Interviewer: How does a binder cover a mostly helical surface where greasy and charged side chains lie side by side? That is the problem posed by LYR motif-containing protein 5A from leotiomyceta.

The target sequence: MSSSTSLRHQVIRIYKELLYLGREYPLGYDYFRPRLHKAFSSKANLTSETEIKKGIESAEYVKKEIEALYYLKRYRALKQRYSTPQ

The starting minibinder, 73 residues long: ESDLTELRLGAKYHLEADYLEMQLRKDPSPSTRKKVKKSLDKIKREVDKIENEDLRGELQADVKEVEDMLAAN

The predicted pose of the binder on its target:
């Protein structure tokens, strides 16, 4: 009962977090946003608690991997800036 | 081939292509070009298997940009 409401909050939270990450997405926000929307829209069909949990886990995993890639991108940008006379 | 996997792959392959570009810019030696070509061929094969047309097209453009850099030398 309450886990269904809690799962809904978790879905909304992770969706908003991924939207925010999409602002720096390498292929652009216009690519990221519609695709993220489609991924979460297909989960809107799910009524199974197990399926919803799997979707949340996948979304959290993708979030962590994209964050790691952004760290790598920033690291590479800093190295390039460091070697540039500024 | 999940929707979320495609988002991860998009970030991954774009950043790999960008890194290859940076390597060529930093050191255009024949040794680096050979390594970049090998890595690029691998990325190209994986990108070509992507079903989503928008993702595939974006990443193929990134691959082509590196290919053009290799061909220019």
């Amino acid at each position: 009962m309450s886990s269904s409401t809690s799962l809904r909050h978790q879905v909304i939270r992770i969706y908003k977090e991924l939207l925010y990450l999409g602002r720096e997405y390498p292929l652009g926000y216009d690519y990221f946003r519609p695709r993220l929307h489609k991924a979460f829209s297909s989960k809107a069909n799910l009524t199974s608690e197990t399926e919803i949990k799997k979707g949340i886990e996948s979304a959290e995993y993708v979030k962590k991997e994209i964050e790691a890639l952004y760290y790598l991108k920033r690291y590479r940008a800093l190295k390039q800036r460091y070697s540039t006379p500024q | 081939e999940s929707d979320l996997t495609e988002l991860r792959l998009g970030a991954k392959y774009h950043l790999e292509a960008d890194y290859l570009e940076m390597q060529l810019r930093k050191d255009p030696s024949p040794s680096t070009r050979k390594k970049v070509k090998k890595s690029l061929d691998k990325i190209k094969r994986e990108v070509d298997k992507i079903e989503n047309e928008d993702l595939r097209g974006e990443l193929q453009a990134d691959v082509k940009e590196v290919e053009d850099m290799l061909a220019a030398n």

Designer: It has to bury the greasy groups while leaving the charges paired or in water. All structures and binding changes here are computed predictions, not measurements.

Interviewer: Is the binder variant His14Trp + Tyr19Leu a weaker or stronger partner for the target?

Designer: Far weaker, by prediction, so the start remains the running best. In binder helix 1, His14 rests on target Pro26 and Tyr19 on target Arg76. The variant cannot be placed reliably, so contacts don't explain the loss.

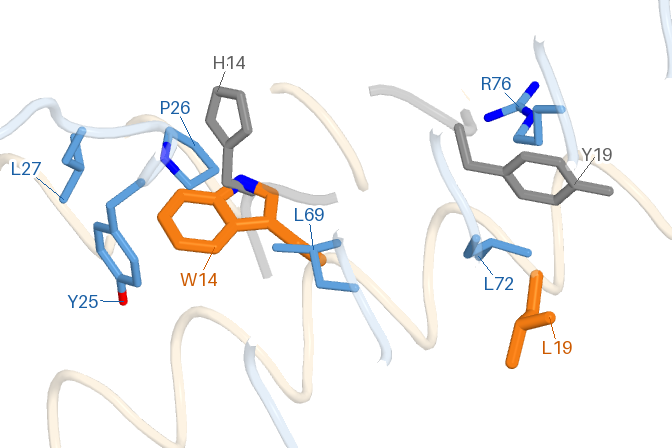
His14Trp + Tyr19Leu near target Pro26 and Arg76, with old side chains gray, new ones orange and target residues blue. Throughout, dashed lines are the polar contacts of just the one model drawn; a bond that most other predictions lack is treated as absent in the text.

Interviewer: Does Leu15Tyr + Asp54Glu leave binding unchanged?

Designer: No, predicted binding rises sharply, and both mutations are kept. Tyr15 retains leucine's contacts with target Pro26, Lys73 and Leu69, adds Tyr70 and loses a backbone hydrogen bond to Arg76. In helix 3, Asp54 only grazes target Tyr31 and Arg35, whereas the longer glutamate lies against the first and forms a salt bridge with the second. Either mutation could drive the gain.

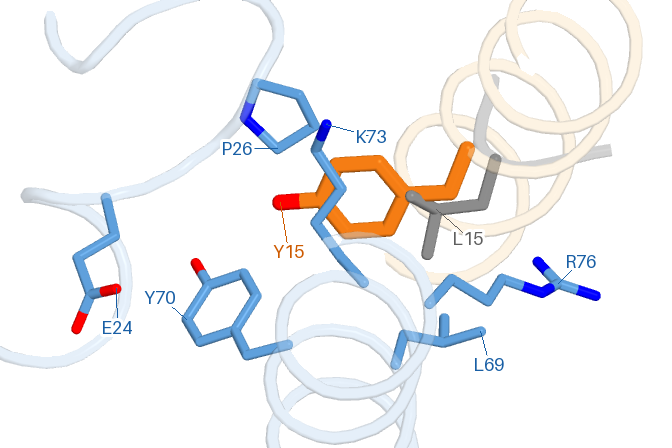
Leu15Tyr beside target Pro26, Leu69, Tyr70 and Lys73.

Interviewer: Claim: Asp3Trp + Tyr19Met and the running best bind about equally. True or false?

Designer: False; the variant is predicted to bind far worse. In helix 1, Asp3 meets target Lys38 and Ala39, and Tyr19 meets target Arg76. Removing an acid beside a lysine may be costly, but without a dependable pose that is a guess.

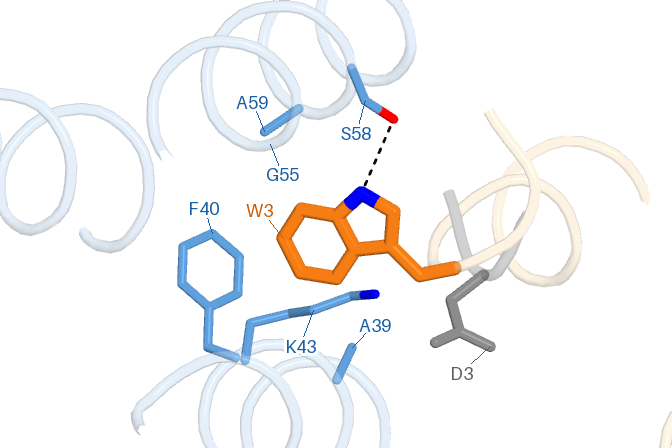
Asp3Trp near target Ala39, Phe40 and Lys43, with the old binder laid onto the new pose.

Interviewer: Would Leu7Met + His14Ile hurt how this binder sticks?

Designer: Yes, it's predicted to hurt. Leu7, in helix 1, nestles among target Tyr25, Tyr31, Phe32, Arg35 and Leu36. Methionine loses Tyr31, while Ile14 adds target Leu27 to Pro26. Branched leucine may fit that pocket better, though the mutations aren't separated.

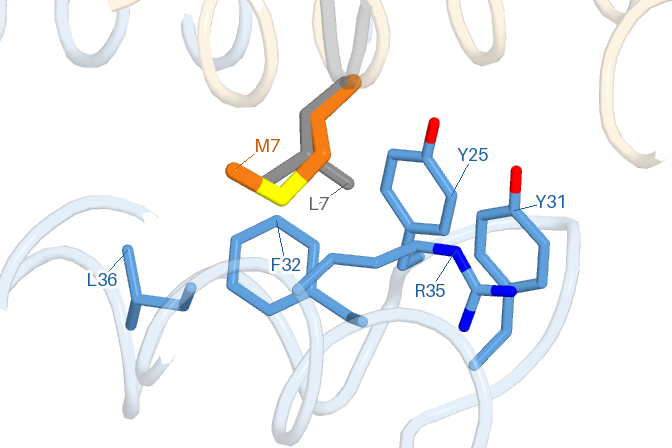
Leu7Met among target Tyr25, Tyr31, Phe32, Arg35 and Leu36.

Interviewer: Is Asp3Glu + Met22Asp a weaker or stronger partner?

Designer: Weaker, the prediction suggests. Glu3 gains a salt bridge to target Lys38. Farther along helix 1, Met22 touches target Gln80 and makes a backbone hydrogen bond to it, while the short, charged aspartate finds no lasting partner.

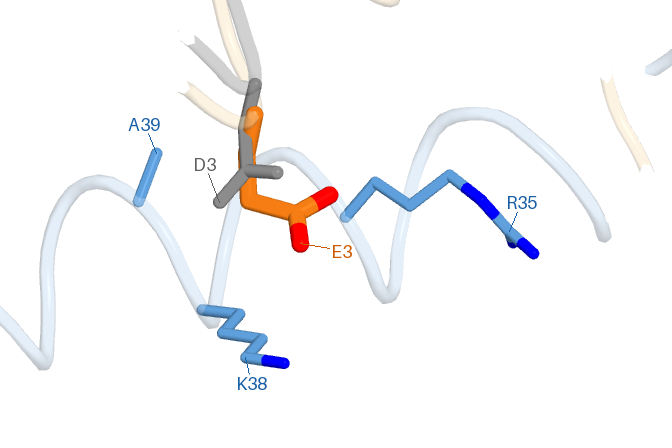
Asp3Glu beside target Arg35, Lys38 and Ala39.

Interviewer: Does Leu7Phe + Asp18Asn leave binding unchanged?

Designer: No, modelled binding falls steeply. Phe7 loses target Tyr31 and the backbone hydrogen bond to Tyr25, and the binder shifts, perhaps because the ring is too bulky. Asn18, in helix 1, reaches target Leu72 and Arg76 where aspartate has no stable contact, yet the pair still loses.

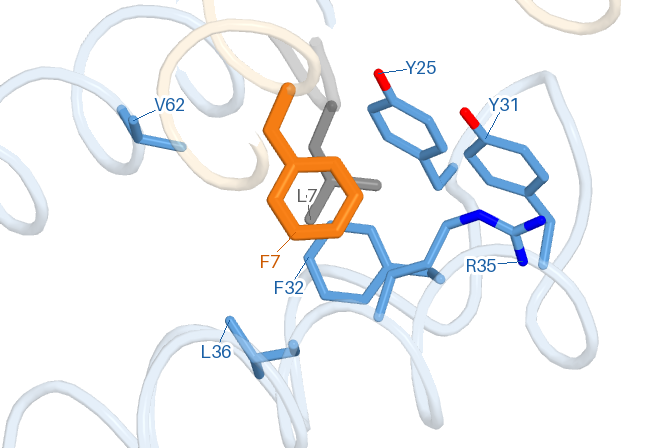
Leu7Phe among target Tyr25, Tyr31, Phe32 and Leu36.

Interviewer: True or false: Leu55Ile + Glu58Tyr binds about as well as the running best?

Designer: False; it is expected to bind worse. Both helix 3 positions go from glancing contact to closer packing, Ile55 against target Tyr31 and Tyr58 against target Leu27. Those gains don't account for the decline.

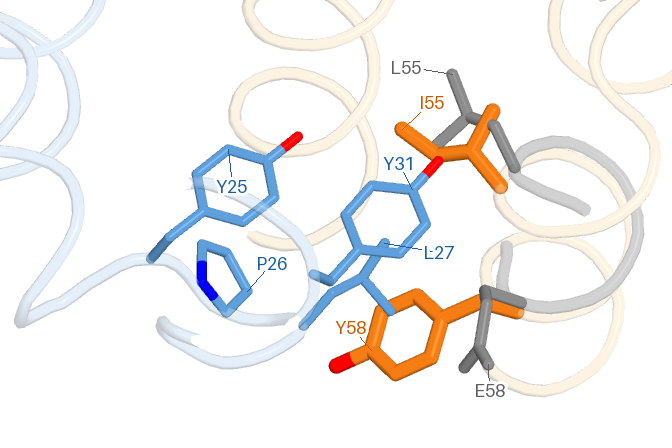
Leu55Ile + Glu58Tyr near target Leu27 and Tyr31.

Interviewer: Would Tyr15Arg hurt the binder's grip?

Designer: No, it's predicted to help, actually, and it is carried forward. Arg15 gives up target Pro26, Tyr70 and Lys73, keeps Leu69, and adds Ala68 and a salt bridge to Glu65. The binder shifts, bringing its Leu4 onto target Ser58 and its Arg8 onto target Tyr61 and Val62. The charge pair plausibly favors this new seating.

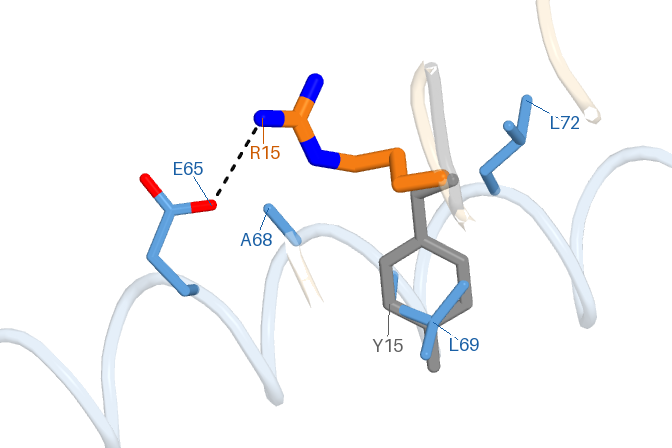
Tyr15Arg near target Glu65, Ala68 and Leu69, with the old binder laid onto the new pose.

Interviewer: Is the Asn52Glu variant a weaker or stronger partner?

Designer: Apparently neither, as computed, so Asn52 stays. This binder loop residue skims target Tyr31 and Arg35. Glutamate adds a hydrogen bond to Tyr31, which may merely replace one with water.

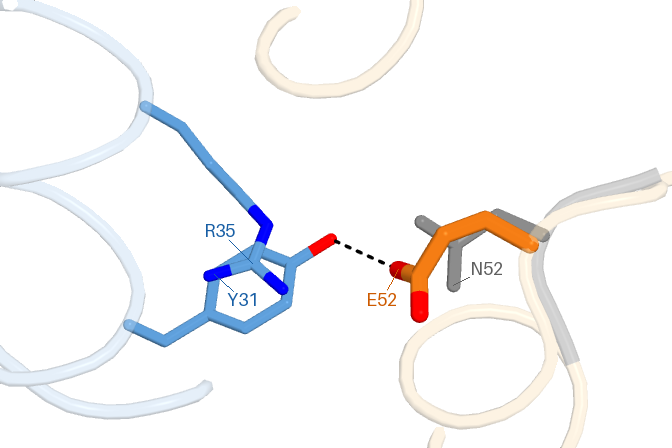
Asn52Glu beside target Tyr31 and Arg35.

Interviewer: Does Lys12Asn + Glu54Ile leave binding unchanged?

Designer: No, predicted binding drops a long way. Lys12, in helix 1, lies against target Glu65, and Glu54 pairs with target Arg35. Both complementary charges disappear, a possible cause, but the variant's placement is too uncertain to show new contacts.

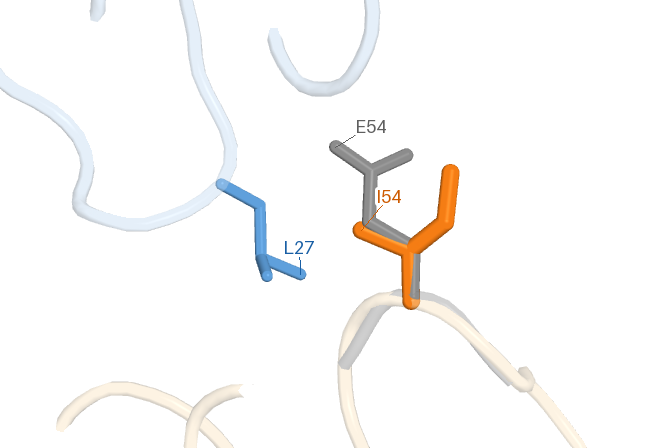
Glu54Ile near target Leu27, with the old binder laid onto the new pose.

Interviewer: Claim: Glu1Gln + Glu58Asp and the running best bind about equally. True or false?

Designer: False; the variant is predicted to bind better and becomes the running best. The binder's first residue has no lasting target contact in either form, and both acids at position 58 touch target Leu27. The contacts leave this gain unexplained.

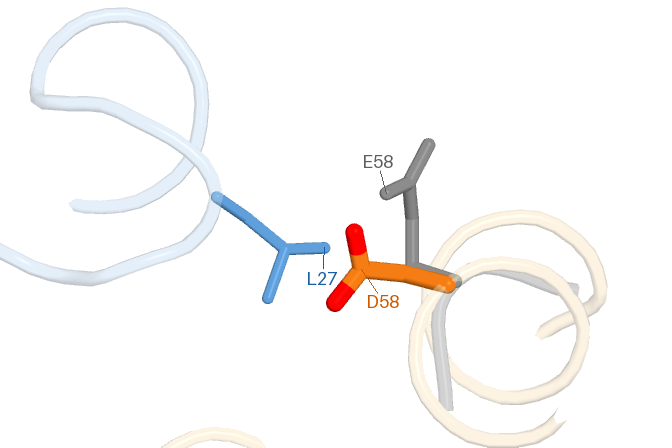
Glu58Asp beside target Leu27.

Interviewer: Would Ala11Trp + Arg15Tyr hurt how it sticks?

Designer: Yes, it's predicted to hurt badly. Little Ala11, in helix 1, sits against target Glu65 and Ile66. Tryptophan spreads onto target residues including Tyr25, Pro26 and Tyr70, while Tyr15 trades the target Glu65 salt bridge for Leu72, Lys73 and Arg76. The binder moves, and its Leu4, Leu7 and Arg8 all lose some packing, so the added bulk may unseat the helix.

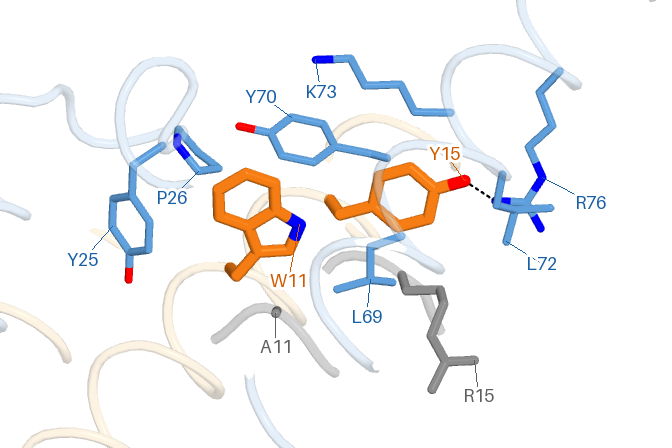
Ala11Trp + Arg15Tyr near target Tyr25, Pro26, Leu69 and Arg76.

Interviewer: Does Asp3Glu alone make a weaker or stronger partner?

Designer: Neither, by prediction, so Asp3 stays. Glutamate keeps target Lys38 and Ala39, adding Arg35 and a Lys38 salt bridge that may be too exposed to matter. This points to Met22Asp as the liability in the earlier round, although the running best has since changed.

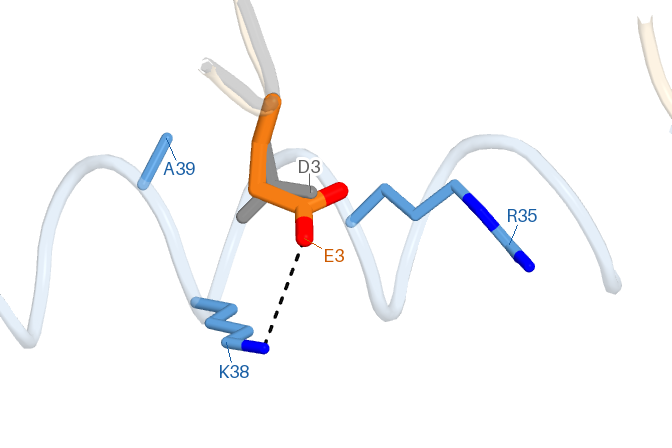
Asp3Glu near target Arg35, Lys38 and Ala39.

Interviewer: Does Asp18Tyr + Glu54Phe leave binding unchanged?

Designer: No, computed binding goes far down. Tyr18 adds target Lys73 but loses the backbone hydrogen bond to Arg76. Phe54 covers target Leu27 and Tyr31 but cannot pair with Arg35. Rings seem poor substitutes for acids near these arginines, though neither mutation is isolated.

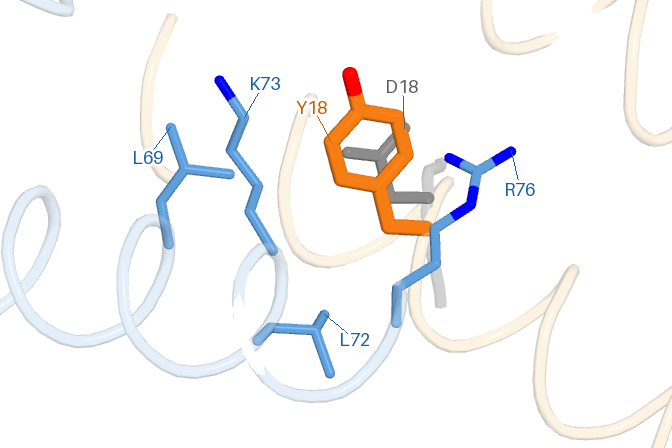
Asp18Tyr beside target Leu72, Lys73 and Arg76.

Interviewer: True or false: Met22Gln binds about as well as the running best?

Designer: False; its predicted binding is worse. Met22 now lies against target Leu72, Tyr75 and Arg76. Glutamine hardly reaches them, and binder Asp18 loses its hydrogen bond to target Arg76. As with aspartate, a polar group appears to serve less well than a greasy one.

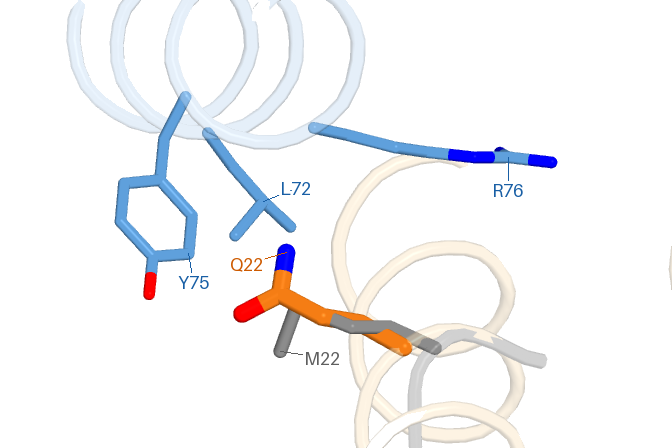
Met22Gln beside target Leu72, Tyr75 and Arg76.

Interviewer: Would Leu55His hurt binding?

Designer: Yes, it's expected to. Histidine keeps leucine's contact with target Leu27 and hydrogen-bonds to Tyr31, but binder Glu54 loses its salt bridge to target Arg35. That may be a poor exchange, though it doesn't explain the earlier isoleucine variant.

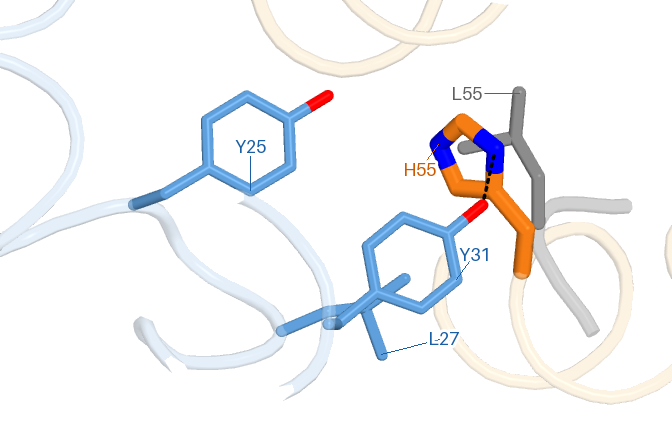
Leu55His near target Tyr25, Leu27 and Tyr31.

Interviewer: Is the Ile43Thr variant a weaker or stronger partner?

Designer: Apparently neither, in the model, so Ile43 stays. It sits in binder helix 2, where neither side chain has a lasting target contact, which probably explains the indifference.

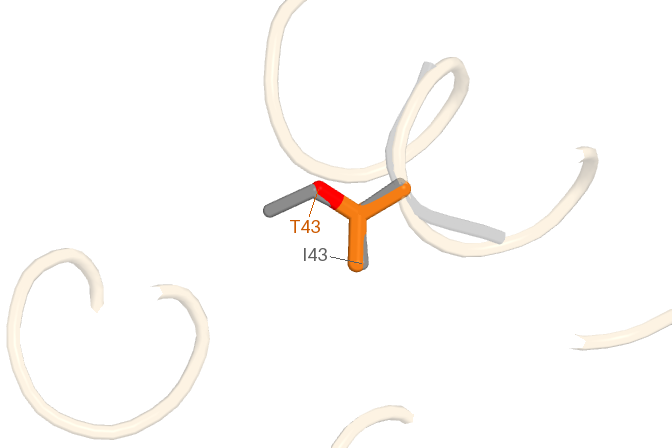
Ile43Thr, with no target residue close enough to be drawn.

Interviewer: Which design comes out best overall?

Designer: The one carrying Glu1Gln + Leu15Arg + Asp54Glu + Glu58Asp. It is predicted to bind far better than the start, with a confidently modelled interface.

Its sequence: QSDLTELRLGAKYHREADYLEMQLRKDPSPSTRKKVKKSLDKIKREVDKIENEELRGDLQADVKEVEDMLAAN

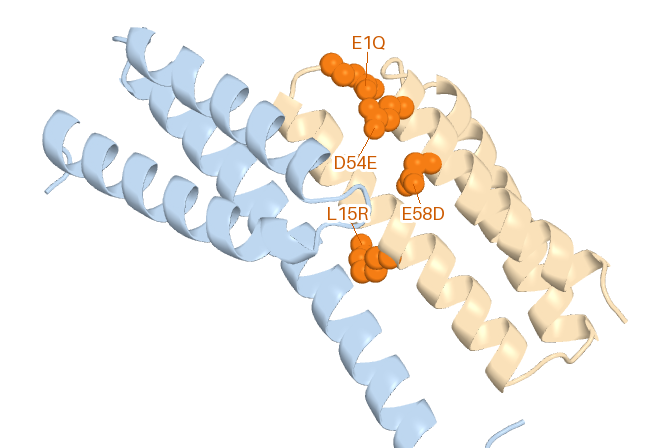
The final complex, target pale blue and binder pale orange, with side chains that differ from the start as orange spheres.

Interviewer: So what does this target want from a binder?

Designer: The predictions favor a long helix with fitted nonpolar side chains: binder Leu4 against target Ala39 and Val62, binder Leu7 among target Tyr25, Tyr31 and Phe32, a small residue at position 11, and binder Met22 against target Leu72 and Tyr75.

They also favor complementary charges: binder Arg15 with target Glu65, binder Glu54 with target Arg35, and binder Asp18 and Glu21 near target Arg76. Binder Leu55 and Asp58 cover target Leu27.

They disfavor polar replacements at 22, histidine at 55 and, on the evidence of paired mutations only, large rings at 3, 7, 11, 14, 18, 54 and 58. Extra contacts alone are no guide to predicted binding, especially when they displace an existing salt bridge.